# Fitting a helical minibinder to a DUF7344 domain

The surface covered by this binder belongs to a DUF7344 domain-containing protein from Halobacteria. It is mostly helical and brings together residues from near both ends of the target chain, with leucine and isoleucine side chains lying among charged and polar ones.

Target sequence: MSRLDMVGLLMSNTEQQITTETALELLAKQQRRRILRRVADTPGETPVDRLSNGSREGDSPPPDDDSSPERGRIELHHVHLPKLQEADVIEYDADRGVVRRGREFRDVFGLLETIDEHRE

Starting binder, 90 residues: PSPELRRLARALRKIIKNNTPEDVVIAYKIFQAFALQNKKYIQVVFAMTRDPLFQKKFQQYLESLSPDERERFIKTQTKIMRKLKRMAAQ

Modelled complex:
Amino acid sequence: MSRLDMVGLLMSNTEQQITTETALELLAKQQRRRILRRVADTPGETPVDRLSNGSREGDSPPPDDDSSPERGRIELHHVHLPKLQEADVIEYDADRGVVRRGREFRDVFGLLETIDEHRE
Amino acid sequence: PSPELRRLARALRKIIKNNTPEDVVIAYKIFQAFALQNKKYIQVVFAMTRDPLFQKKFQQYLESLSPDERERFIKTQTKIMRKLKRMAAQ
């Protein structure tokens, strides 16, 4: 057992545990829960386009109405992906437009699976 | 109570205030899962259930469920709370 293996193990355990508060904040938003489920369902990498809700309201607003709901796309790129990446739940590769599981993914997604009403 | 538990209670109150009933209930279920693994969190779970805004959003969530979903949810919640009460008494 090499000394480098022991140091790597210790650094991983001490620097990468997600706090309870952070896990709650991440999972308290439906869109972040949807993102995590999509990443879990996709082997390897997930294209960011698959993480978009693709949501559009059915009716077009009047021409001078700037309240058009582009909020889901804006929040994905400016709020949700950054929060998940900062907590090491995902890794976002902007150059390739893909997301993959981060170091904390298993622990955080495992919490989500535990509370799934279908699994009791 | 520890500083960690006070920060967590404040974070949960913000979540209750600023989120939909469904999101509030999901956060509550996540925190119940933490309490089942570590009894230090149990007192915060009980405090959440006494929060009037939580009670309002919890009721709104129940009303959004079909009768069958509601019955299953209540049955599961009753089992979880009974277990947490037993753990708190140890």

Every structure and every change in binding described here is computed, and none has been measured in an experiment. Each mutant is made from the best design so far, the incumbent, and is compared with it.

## The first helix and its neighbours

The first mutant has phenylalanine in place of Ile15 and tyrosine in place of Ile26, and its predicted binding is weaker. In the starting binder, Ile15 on helix 1 rests against target Leu24, while Ile26 on helix 2 meets target Arg33. The mutant cannot be placed reliably on the target. Aromatic rings may be too bulky here, but neither edit can be blamed separately.

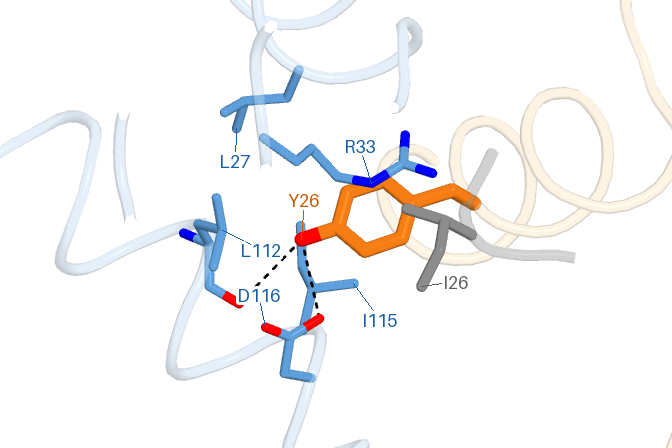
Tyrosine in place of Ile26 near target Leu27, Arg33 and Ile115, with the old side chain gray, the new one orange and the target's residues blue. Each close-up shows one of several predicted models, with close polar atoms joined by dashes; the discussion ignores those that don't recur across predictions.

With valine in place of Leu8 and arginine in place of Ile15, the design ranks lower. Both sites are on helix 1, where Leu8 touches target Thr20 and Glu21 and Ile15 covers target Leu24. Shortening one nonpolar side chain and charging the other could loosen this patch, though the modelled complex is too uncertain to show it.

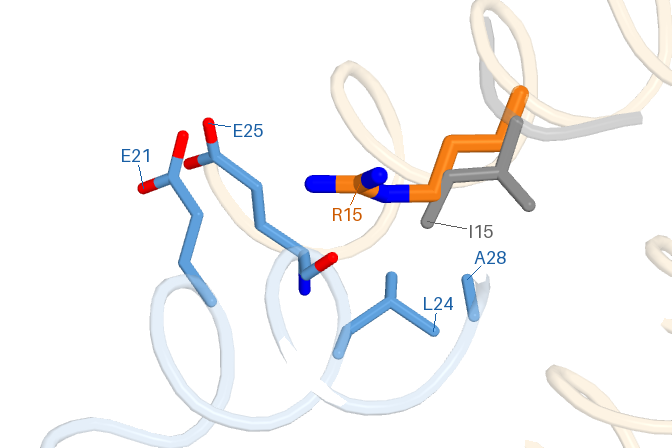
Arginine in place of Ile15, with target Glu21, Leu24, Glu25 and Ala28.

Tryptophan in place of Phe31 reduces predicted binding. The phenylalanine reaches from helix 2 to target Thr20 and Leu24. No dependable arrangement emerges for the tryptophan, whose fused rings may need more room than the site offers.

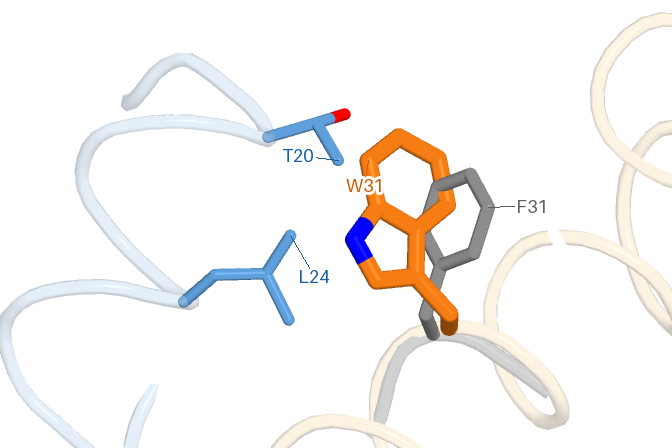
Tryptophan in place of Phe31, laid onto the incumbent's pose beside target Thr20 and Leu24.

Putting tyrosine in place of Leu8 makes the modelled interface deteriorate. Leucine fits against target Thr20 and Glu21, whereas the mutant's contacts are unresolved. A longer, rigid ring with a polar tip is plausibly a poor match for that space.

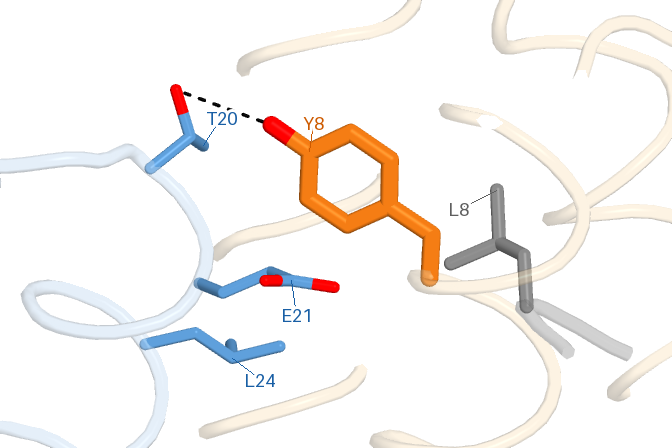
Tyrosine in place of Leu8, with target Thr20, Glu21 and Leu24.

Glutamate in place of Arg7, on helix 1, gives weaker predicted binding. The arginine only grazes target Glu21, but the edit brings a negative charge close to that acid. Repulsion is a reasonable inference, although the mutant has no trustworthy placement to confirm it. The starting design remains the incumbent.

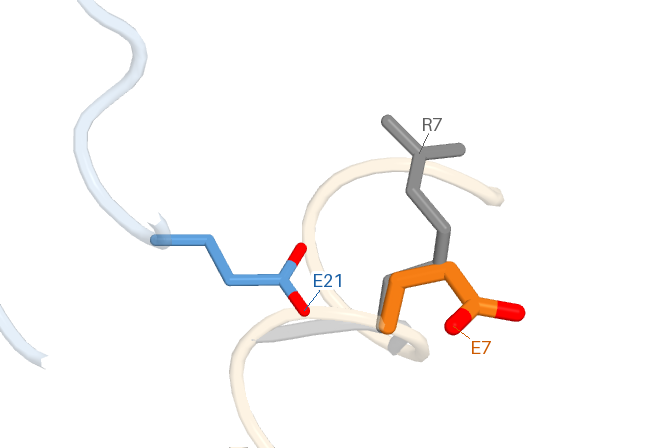
Glutamate in place of Arg7, laid onto the incumbent's pose beside target Glu21.

## The second helix and the target's nonpolar patch

With tyrosine in place of Phe34, predicted binding is much stronger. The phenylalanine, on helix 2, lies against target Thr20, Leu24 and Leu111, and the tyrosine keeps Thr20 and Leu111. Its hydroxyl may suit a spot where a polar threonine borders leucines, but no new hydrogen bond appears, and the contacts do not explain so large a gain. This mutant becomes the incumbent.

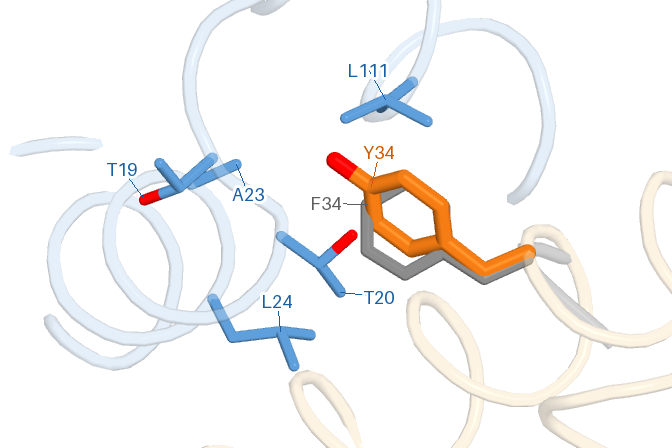
Tyrosine in place of Phe34, with target Thr20, Leu24 and Leu111.

Valine in place of the binder's Lys29 leaves predicted binding essentially unchanged. Either side chain leans on target Ile115, suggesting that a small branched group can do the work of lysine's hydrocarbon stem. Binder Asp23 picks up contacts with target Lys29 and the Gln30 backbone, to no clear advantage, and the edit is not kept.

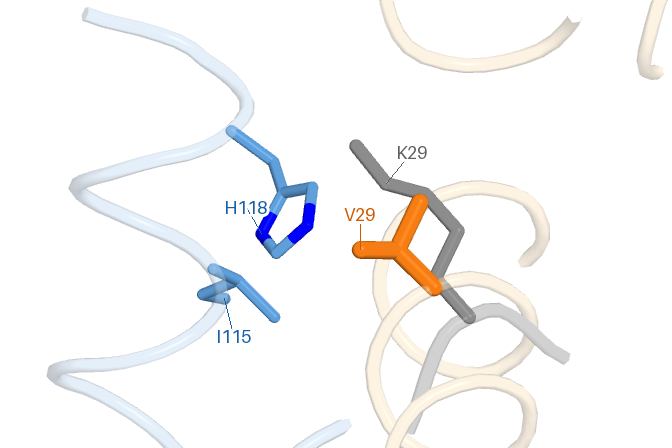
Valine in place of binder Lys29, with target Ile115 and His118.

A mutant with glycine in place of Ile30 and lysine in place of Thr76 ranks far lower. In the incumbent, Ile30 on helix 2 nestles among target Leu24, Leu27, Leu111 and Ile115, and Thr76 on helix 5 touches target His118. The pair removes a nonpolar side chain and adds a charge. Without a reliable model of the complex, it is unclear how these lead to the loss.

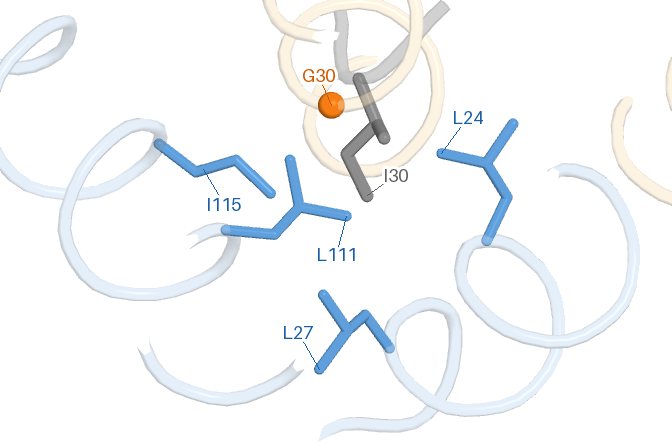
Glycine in place of Ile30, with target Leu24, Leu27, Leu111 and Ile115.

Leucine in place of Phe31 improves the modelled interface. The smaller side chain stays on target Leu24 and lets go of Thr20. Elsewhere, binder Asp23 gains contact with target Lys29 and a hydrogen bond to the Gln30 backbone, binder Ile26 reaches target Ile115, and binder Thr76 leaves target His118. Taken with the tryptophan result, this suggests that less bulk at position 31 lets helix 2 settle better. Leu31 joins Tyr34 in the incumbent.

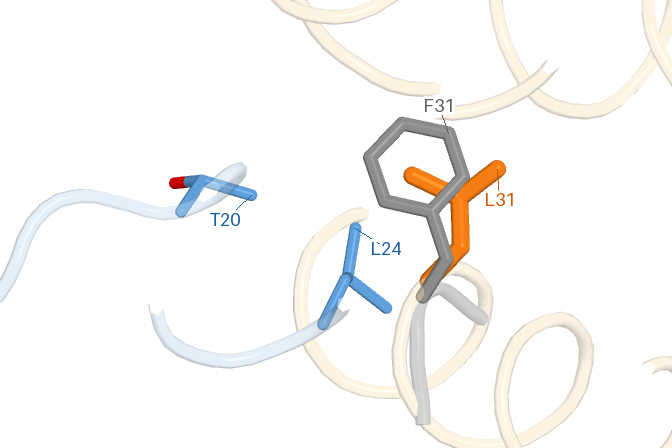
Leucine in place of Phe31, with target Thr20 and Leu24.

## Around target Arg33 and Glu21

Serine in place of Asp23 sharply reduces predicted binding. The aspartate, on helix 2, sits against target Ala28 and Lys29, accepts a hydrogen bond from the Gln30 backbone and forms a salt bridge with Arg33. Serine hydrogen-bonds to Arg33 and the Ala28 backbone, but it is shorter and uncharged. Binder Asn19 also loses its hydrogen bond to target Lys29, and binder Leu31 parts from target Leu24. Neutral hydrogen bonds appear to be a poor substitute for the carboxylate.

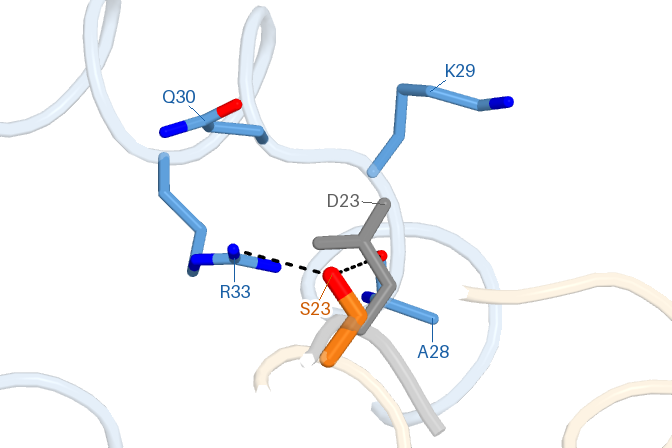
Serine in place of Asp23, with target Ala28, Lys29, Gln30 and Arg33.

When histidine in place of Arg7 is combined with leucine in place of Ile26, predicted binding is much weaker. In this incumbent, Arg7 forms a salt bridge with target Glu21, and Ile26 touches target Arg33 and Ile115. Histidine is mostly neutral, and leucine branches farther from the backbone than isoleucine does. Either difference could matter, and the mutant's position is too uncertain to separate them.

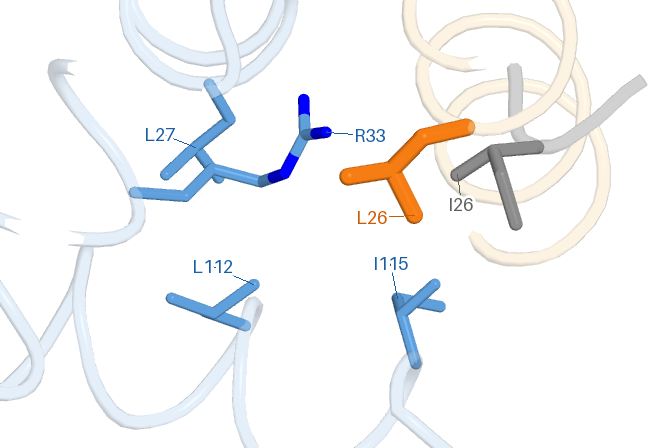
Leucine in place of Ile26, with target Leu27, Arg33, Leu112 and Ile115.

Proline in place of Asp23, together with threonine in place of Ile26, makes the modelled interface deteriorate severely. No credible pose results. Proline removes the charge that pairs with target Arg33, while threonine puts a hydroxyl where isoleucine meets target Arg33 and Ile115. The loss agrees with the serine result at position 23, though both edits may contribute.

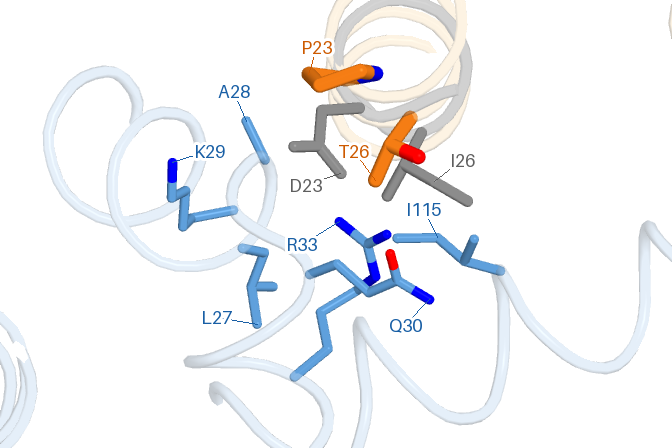
Proline in place of Asp23 and threonine in place of Ile26, with target Ala28, Lys29, Gln30, Arg33 and Ile115.

On helix 1, asparagine in place of Ala11 ranks lower. The alanine just brushes target Glu21, and the asparagine makes a hydrogen bond to that residue's backbone. An added bond need not be a net gain: it may fail to repay the cost of fitting a larger amide and stripping away its water. The incumbent keeps alanine.

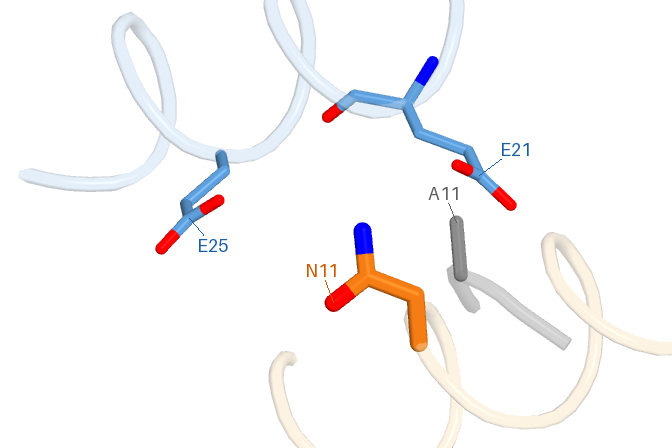
Asparagine in place of Ala11, with target Glu21 and Glu25.

## Along the target's C-terminal helix

With valine in place of Ile26 and glycine in place of Ile30, predicted binding is improved. Valine preserves the contacts with target Arg33 and Ile115. Ile30 presses on target Leu24, Leu27 and Ile115, whereas glycine only skims Leu24, Leu111 and Ile115. In exchange, binder Ala11, Ile15 and Tyr34 gain packing against target Glu21, Glu25 and Leu24, respectively.

Trimming helix 2 may let its neighbours draw closer, but the credit belongs to the pair. Gly30 also occurs in the far lower-ranked mutant carrying Ile26, Phe31 and Lys76, so its effect may depend on its surroundings. Both Val26 and Gly30 are carried forward.

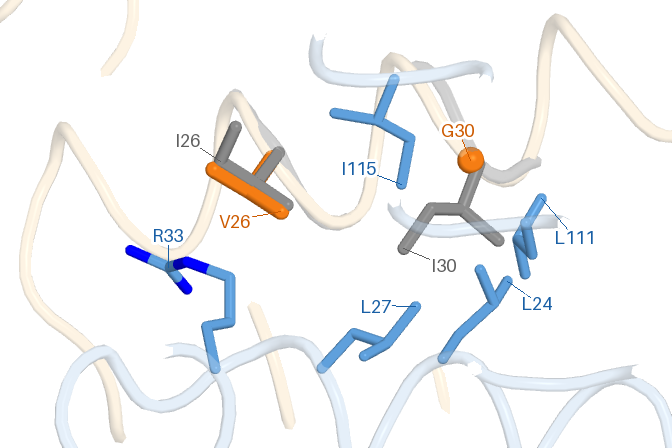
Valine in place of Ile26 and glycine in place of Ile30, with target Leu24, Leu27, Arg33, Leu111 and Ile115.

Lysine in place of Thr76, this time alone, ranks about level with the incumbent. Like threonine it touches target His118, and it also reaches Glu120 and hydrogen-bonds to the Arg119 backbone. Contacts at the very end of the target chain may be too exposed or mobile to add much. Lysine is evidently tolerated in this background, but Thr76 stays.

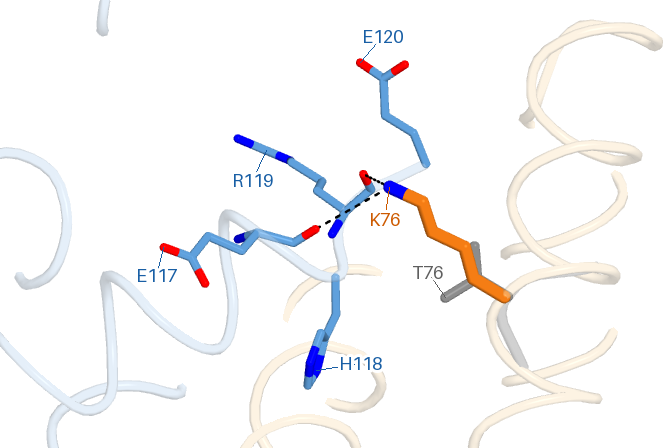
Lysine in place of Thr76, with target His118, Arg119 and Glu120.

## The edge at target Thr20 and Glu21

With asparagine in place of Arg7, predicted binding is about the same. The salt bridge to target Glu21 gives way to a glancing contact, which implies that the bridge contributes little, as is common for ion pairs exposed to water. Considering the glutamate mutant too, avoiding a negative charge here seems to matter more than supplying a positive one. Arg7 is retained.

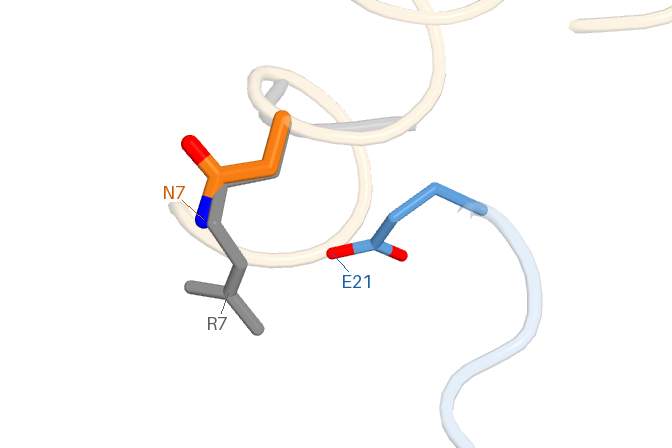
Asparagine in place of Arg7, with target Glu21.

Histidine in place of Leu8 weakens predicted binding. Leucine lies against target Thr20 and Glu21, while histidine touches and hydrogen-bonds to Glu21 but leaves Thr20. Binder Asn19 and Tyr41 gain packing on target Ala28 and Thr20, respectively, yet binder Arg7 loses its salt bridge and binder Asp23 its bond to the target Gln30 backbone. As with tyrosine, a polar ring seems to fit less well than leucine, and the incumbent stands.

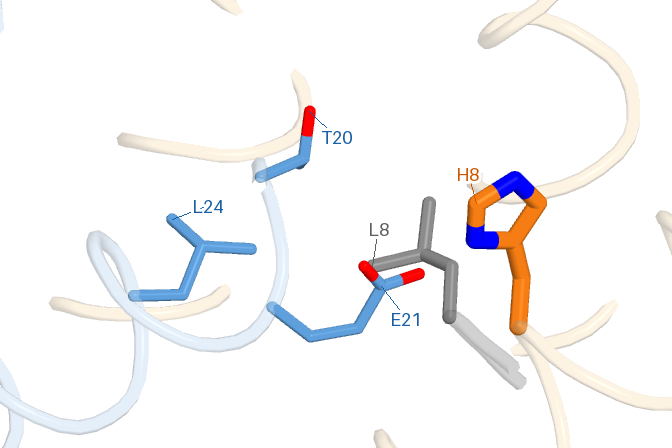
Histidine in place of Leu8, with target Thr20, Glu21 and Leu24.

## The interface as a whole

The best design of the series carries Val26, Gly30, Leu31 and Tyr34. It ranks far higher than the start, and its interface is predicted with confidence.

Final sequence: PSPELRRLARALRKIIKNNTPEDVVVAYKGLQAYALQNKKYIQVVFAMTRDPLFQKKFQQYLESLSPDERERFIKTQTKIMRKLKRMAAQ

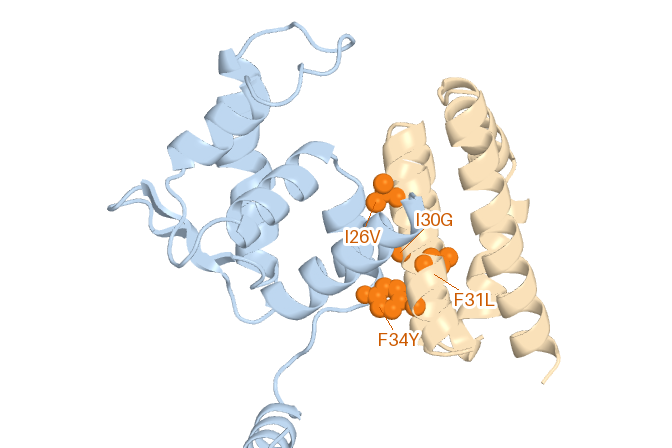
The whole final complex, with the target pale blue, the binder pale orange and the side chains that differ from the start shown as orange spheres.

The predictions favor a binder whose second helix combines a charged anchor with compact packing. Aspartate at position 23 supplies the anchor, engaging target Arg33 and the Gln30 backbone. Tyrosine is strongly preferred to phenylalanine at 34, beside target Thr20 and Leu111. Over target Leu24, position 31 does better with leucine than with phenylalanine or tryptophan. Valine at 26 and glycine at 30 are favored together, with no evidence that either helps alone.

On helix 1, the models favor keeping leucine at 8 and a small alanine at 11 against target Glu21. Isoleucine at 15 covers target Leu24 and Glu25, though its replacements appear only in paired edits. Binder positions 7, 29 and 76 are more forgiving, accepting asparagine, valine and lysine, respectively, with little predicted change.

The predictions argue against removing the carboxylate at 23, placing an acid at 7, putting rings at 8 or 31, or giving up a good nonpolar fit merely to add a hydrogen bond.